Q: A methionine on the Clostridium Gp12 protein lies nestled against the hydrophobic face of an 89-residue minibinder.

The target is: MKLILNGKEYKVDKITRKKNTIFNEAYEKIKVKAETNAEFNDDDLDLMVAIIVKLYDEQFTEDEVNEDMEVADIIFNFMQVQIEIQSKLNRNIEKAQKAFQKGK

The starting binder is: NSSSSSKELNALFQLSQGITQVVVQSEGPSDEVIEEMLEVVREFLPAEDFDVEEIKRILREVYDAIADDNPEDALNLMMEIVELYESSQ

Structure prediction before any mutation:
């Protein structure tokens, strides 16, 4: 996964188990609040920013994100992480499901 | 301080989770899979006058983007669906 901040591209090639855990915990908190609220509030955005910085191994700071990234881009980057994690997890489940159906 | 863009991003947030789940549980972009993706769209973006053929075309591109590990393209395409919904209101 990658993002552009202040004209520089940052990359993370591997989502470790630790990173997956911290992301999923934040995602679930935001999802629950999003289901009850029509809007993302400042606490949701602060959490998204904090997690993005942690996932990118603090290659940039929360202040840099909050100063230089538009709100929509913060949310878009958070959703991109969700898609990538969900895709990688379910590829492994799909492989196991095919083996199960075949071998019963 | 509420805005329509914040509401749209909430809708996109929910749409992207449901669409991605359909894609990753499928074995390819069959007509049945595209119909399942359309059902997710209808759940979160209830409109009577959708251009169904245009939405399905976009959903095929969303499928391919997710399958190719291209989440940025997938989200931009799903945002096009949200924008089409808004223009129909």
């Amino acid at each position: 996964m990658k993002l552009i901040l202040n004209g520089k591209e940052y990359k993370v090639d591997k989502i470790t188990r630790k990173k997956n855990t911290i992301f999923n915990e934040a995602y679930e908190k935001i999802k629950v609040k999003a289901e009850t609220n029509a809007e993302f509030n400042d606490d949701d955005l602060d959490l998204m920013v904090a997690i993005i910085v942690k996932l990118y191994d603090e290659q940039f700071t929360e202040d840099e994100v909050n100063e230089d990234m538009e709100v929509a881009d913060i949310i878009f980057n958070f959703m991109q992480v969700q898609i990538e994690i969900q895709s990688k997890l379910n590829r492994n489940i799909e492989k196991a499901q095919k083996a199960f159906q075949k071998g019963k | 301080n509420s805005s329509s863009s914040s509401k749209e991003l909430n809708a996109l947030f929910q749409l992207s989770q449901g669409i991605t789940q359909v894609v990753v549980q499928s074995e390819g972009p069959s007509d049945e899979v595209i119909e399942e993706m359309l059902e997710v769209v209808r759940e979160f973006l209830p409109a009577e006058d959708f251009d169904v053929e245009e939405i399905k075309r976009i959903l095929r591109e969303v499928y391919d983007a997710i399958a190719d590990d291209n989440p940025e393209d997938a989200l931009n395409l799903m945002m096009e669906i949200v924008e089409l919904y808004e223009s129909s209101q």

How do they fit together?

A: All structures and outcomes here are computed, so experiments might show something different. That methionine, target Met79, meets Leu12 and Phe13 on binder helix 1 and Leu75 on helix 4. Each mutant is made from the best design so far, the incumbent, and compared with it.

Q: What is expected of Asn10Asp with Leu12Ile?

A: Binding is predicted to be greatly impaired. On helix 1, Asp10 loses asparagine's hydrogen bonds to the backbone of target Asn37 and Ala38, while Ile12 keeps target Met79 but loses Phe76. This mutant alone cannot apportion the blame.

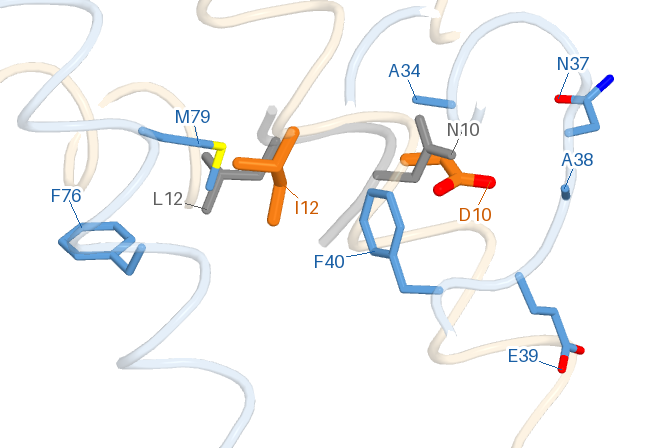
Asn10Asp and Leu12Ile, with old side chains gray, new ones orange, and target residues including Asn37, Ala38, Phe76 and Met79 blue. Each close-up shows one of several predicted models, with close polar atoms joined by dashes; the text follows the consensus of the predictions, so the two can differ.

Q: What happens to binding with Thr20Tyr?

A: It is predicted to fall sharply. Threonine on helix 1 rests against target Ile83 and Gln86; tyrosine keeps Ile83 but trades Gln86 for Ser87. The ring may be too bulky for this spot.

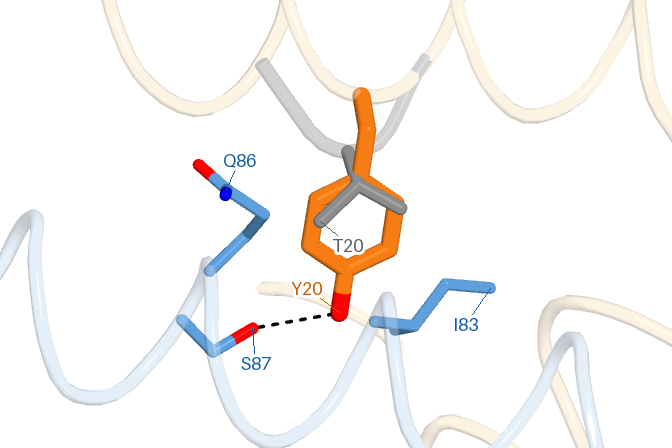
Thr20Tyr beside target Ile83, Gln86 and Ser87.

Q: Is Gln14Leu with Pro71Ala better, worse or the same?

A: Better, by prediction, and it becomes the incumbent. On helix 1, Leu14 reaches target Ala34 and Glu35, where glutamine has no steady contact. On helix 4, Ala71 keeps proline's contacts with target Gln80 and Ile83 and adds Glu84. The added packing may outweigh binder Asn10's lost hydrogen bond to target Asn37, though neither edit earns the credit alone.

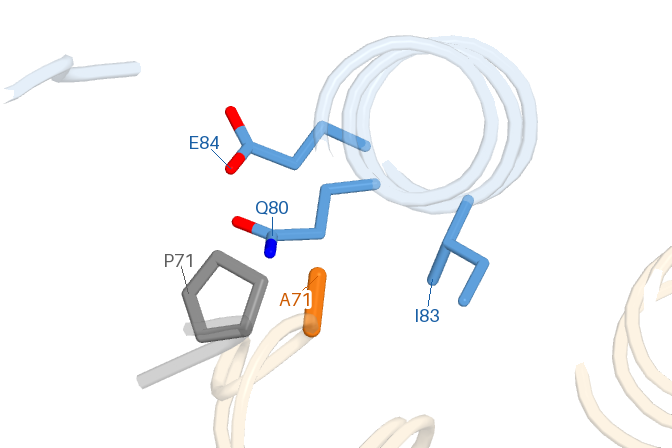
Pro71Ala beside target Gln80, Ile83 and Glu84.

Q: Does Asp69Val improve binding?

A: No, predicted binding stays about the same. The loop aspartate has no steady partner, whereas valine touches target Glu84, Ser87, Lys88 and Arg91. Such polar surroundings may offer a hydrophobic group little reward.

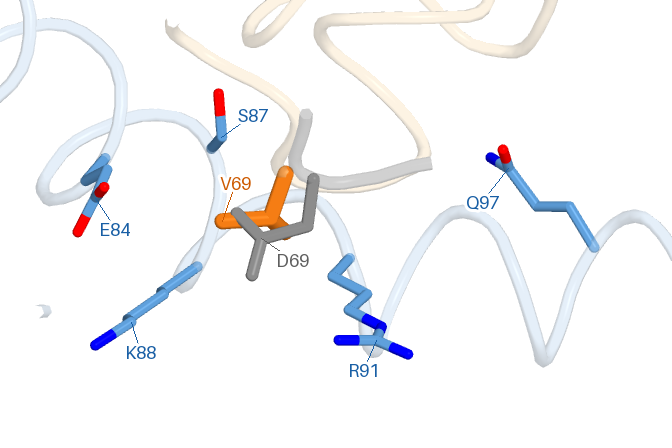
Asp69Val with target Glu84, Ser87, Lys88 and Arg91.

Q: How should Glu27Leu compare with the incumbent?

A: Binding is expected to be comparable. Neither side chain at this loop position steadily engages the target.

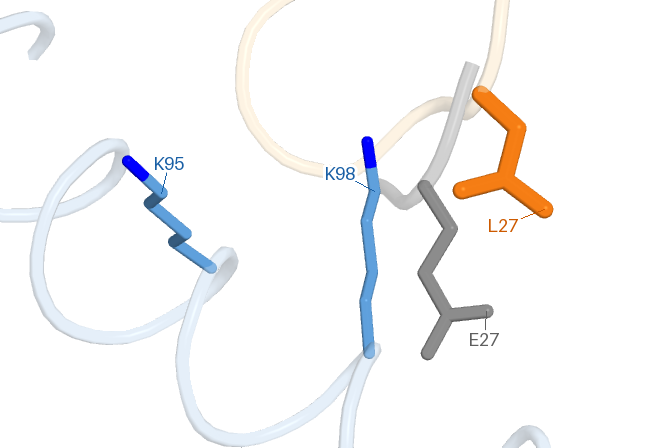
Glu27Leu with target Lys95 and Lys98.

Q: What happens with Leu12Gly and Ser16Ala together?

A: Modelled binding stays put. Glycine gives up leucine's packing against target Phe76 and only grazes Met79. A helical turn away, Ala16 settles against target Ile83, where serine merely brushes Met79 and Gln82. One edit may offset the other, but their effects are not separated.

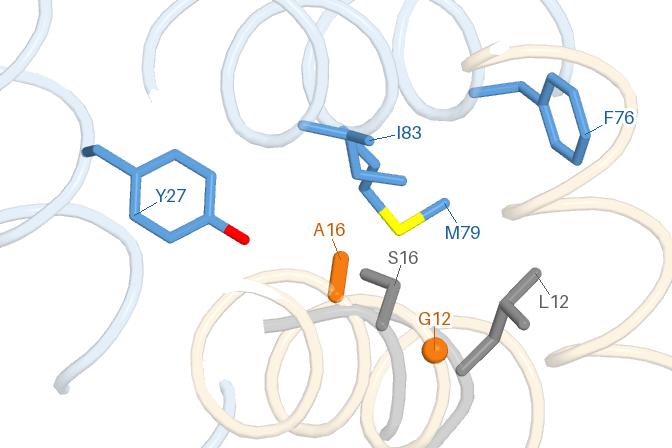
Leu12Gly and Ser16Ala with target Tyr27, Phe76, Met79 and Ile83.

Q: Is Ser6Asn better, worse or the same?

A: About the same, as computed. Asparagine, early in helix 1, keeps serine's contact with target Glu39 and adds a hydrogen bond to the Phe40 backbone. That bond may simply replace one to water.

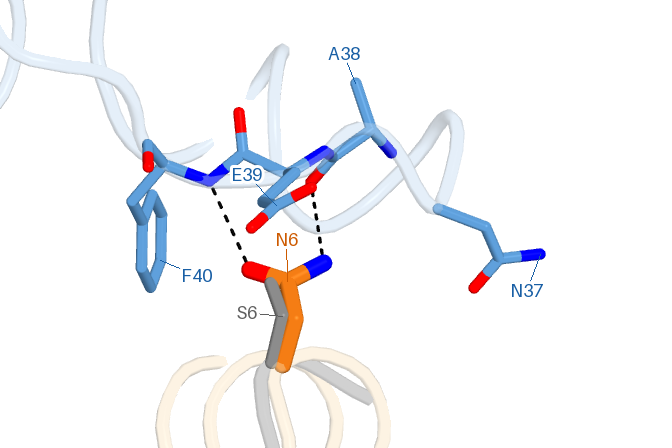
Ser6Asn beside target Glu39 and Phe40.

Q: Does Asn10Asp alone strengthen binding?

A: No, expected binding is about unchanged. Asparagine touches target Ala34 and hydrogen-bonds to the Ala38 backbone, while aspartate only skims that region. Those contacts seem dispensable in this incumbent.

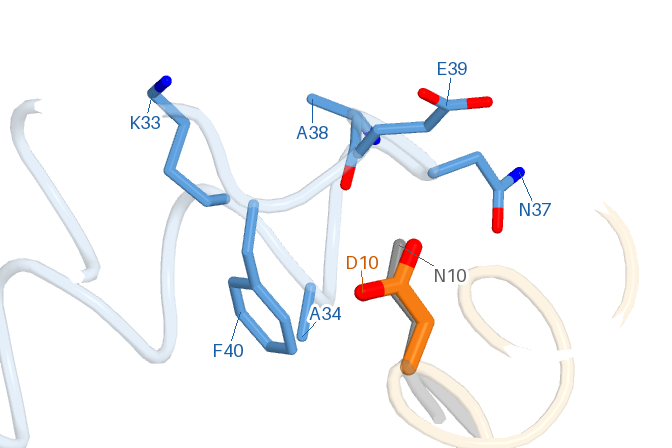
Asn10Asp beside target Ala34, Asn37 and Ala38.

Q: What is the outlook for Lys7Glu?

A: Predicted binding is comparable. The helix 1 lysine hardly reaches target Asn37, and glutamate finds no lasting partner, so the charge reversal probably falls outside the working interface.

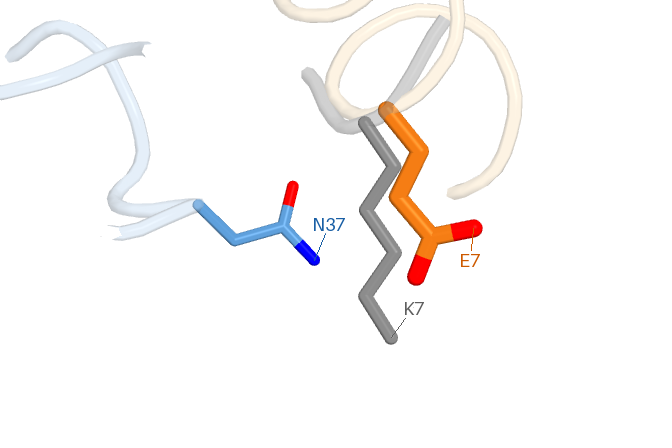
Lys7Glu with target Asn37.

Q: What does Leu14Ile do to binding?

A: It is expected to hold level. Both isomers lie against target Ala34 and Glu35, suggesting that this patch accepts either shape. Leu14 stays.

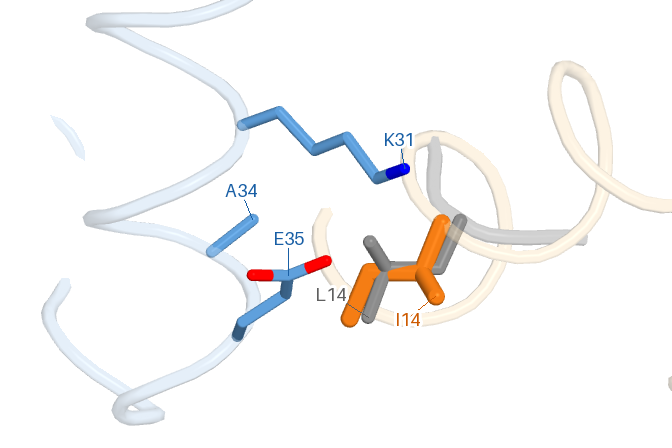
Leu14Ile beside target Lys31, Ala34 and Glu35.

Q: Is Leu12Ile alone better, worse or the same?

A: Worse, by prediction. Both residues touch target Phe76 and Met79, so the contacts don't explain it. Isoleucine branches closer to the backbone and may fit this helical site awkwardly. It could contribute to the earlier loss alongside Asn10Asp, although that mutant has a different parent.

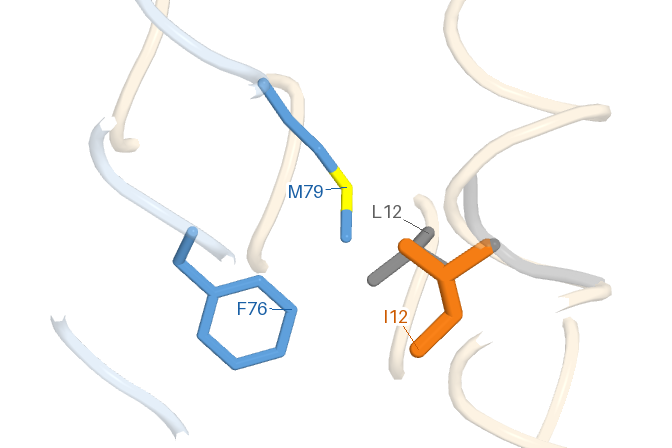
Leu12Ile beside target Phe76 and Met79.

Q: Does Leu75Ala improve binding?

A: No, modelled binding is far worse. Leucine on helix 4 spans target Phe76, Met79 and Ile83, whereas alanine reaches only Phe76. Binder Phe13 also loses contact with target Ala34 and Met79, so the shorter side chain probably hollows out the hydrophobic core.

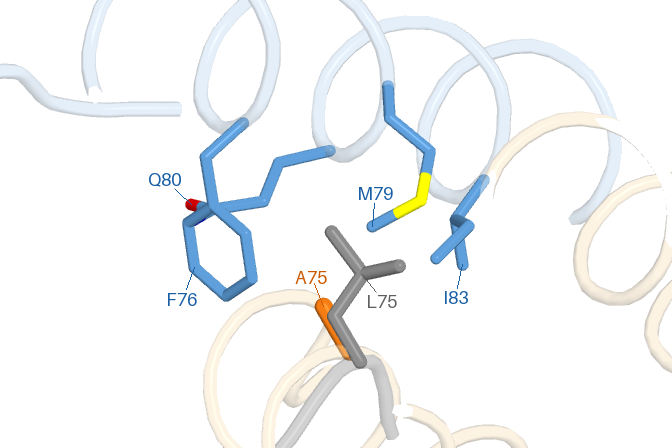
Leu75Ala with target Phe76, Met79, Gln80 and Ile83.

Q: What is expected of Gln17Asp?

A: Binding is predicted to improve, making this the incumbent. Glutamine on helix 1 simply leans on target Tyr27. Aspartate keeps that contact, hydrogen-bonds to the tyrosine, and meets target Lys31 in a salt bridge. A short carboxylate seems well matched to the neighboring hydroxyl and positive charge.

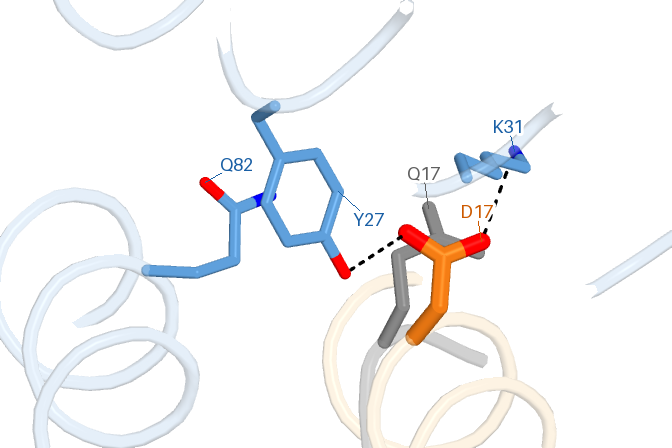
Gln17Asp beside target Tyr27 and Lys31.

Q: What happens to binding with Leu12Glu?

A: It is predicted to drop steeply. Leucine lies against target Phe76 and Met79, but the mutant cannot be placed reliably, so its contacts are unknown. Burying a charge against those nonpolar residues is plausibly costly.

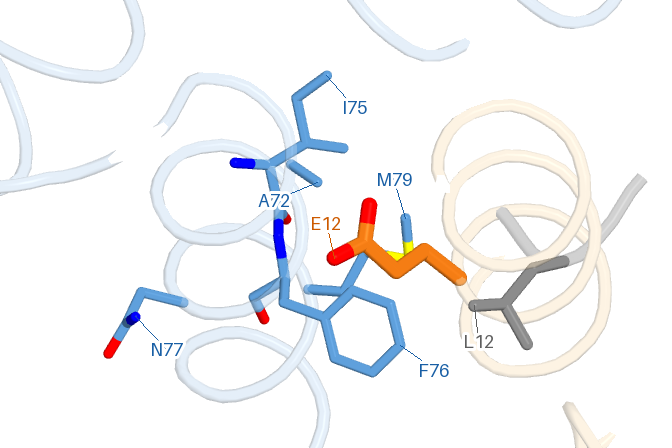
Leu12Glu laid onto the earlier design's pose, with target Ile75, Phe76 and Met79.

Q: Is Leu12Trp with Ala71Met better, worse or the same?

A: Far worse, as modelled. Tryptophan retains target Phe76 and Met79, while Met71 keeps target Glu84 but loses Gln80 and Ile83. Extra bulk may disturb how the helices sit, and either edit or both could be responsible.

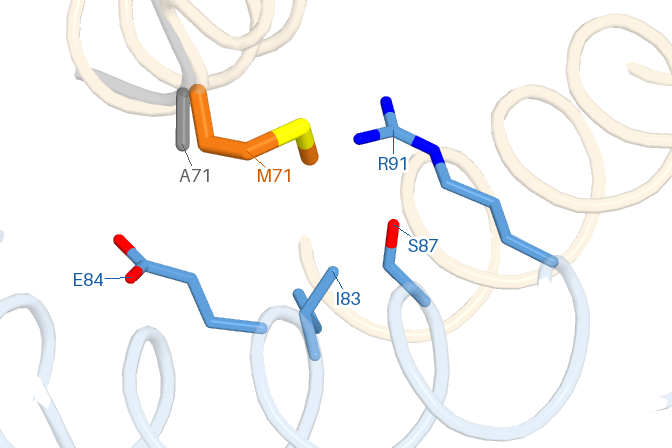
Ala71Met, with the old binder laid onto the new pose, near target Ile83, Glu84, Ser87 and Arg91.

Q: Does Ser6Lys strengthen binding?

A: No, computed binding stays about the same. Lysine touches target Glu39 just as serine does, with no salt bridge despite the opposite charges.

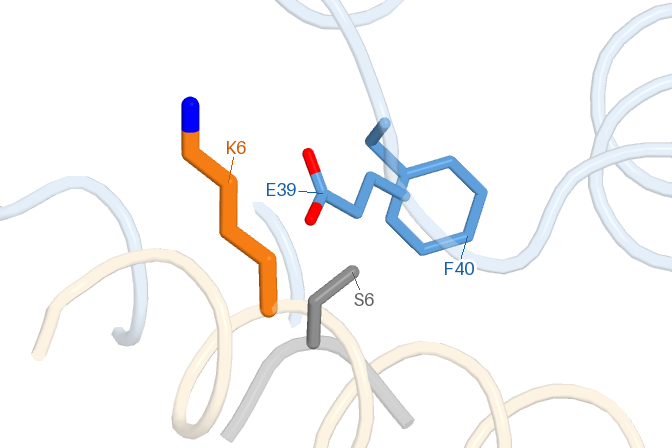
Ser6Lys beside target Glu39 and Phe40.

Q: Which design comes out best overall?

A: The one carrying Gln14Leu, Gln17Asp and Pro71Ala. It is predicted to bind far better than the start, with a confidently modelled interface.

Its sequence is: NSSSSSKELNALFLLSDGITQVVVQSEGPSDEVIEEMLEVVREFLPAEDFDVEEIKRILREVYDAIADDNAEDALNLMMEIVELYESSQ

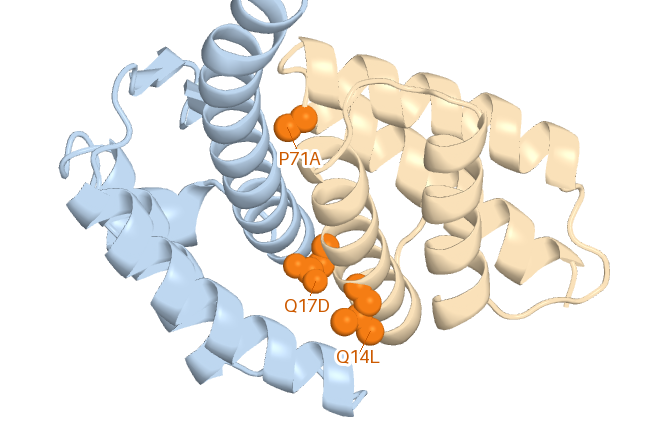
The whole complex, with the target pale blue, the binder pale orange, and the Gln14Leu, Gln17Asp and Pro71Ala side chains as orange spheres.

Q: What does this target want from a binder?

A: The predictions favor a fitted hydrophobic core over target Phe76, Met79 and Ile83, with leucine's reach at binder position 75. Binder Phe13 is enclosed by target residues including Tyr27, Phe40 and Phe78, though no edit tests it. At binder position 12 they favor leucine over isoleucine or glutamate. Glycine is tolerated alongside Ser16Ala, so an ill-suited side chain there may cost more than a missing one.

Around that core, they favor binder Asp17 facing target Tyr27 and Lys31, and the pairing of leucine or isoleucine at position 14 with alanine at 71. Extra contacts from binder positions 6 and 69 bring no clear predicted gain. The changes they disfavor are shrinking Leu75 to alanine, putting a negative charge at 12, replacing Thr20 with tyrosine, and enlarging 12 and 71 together.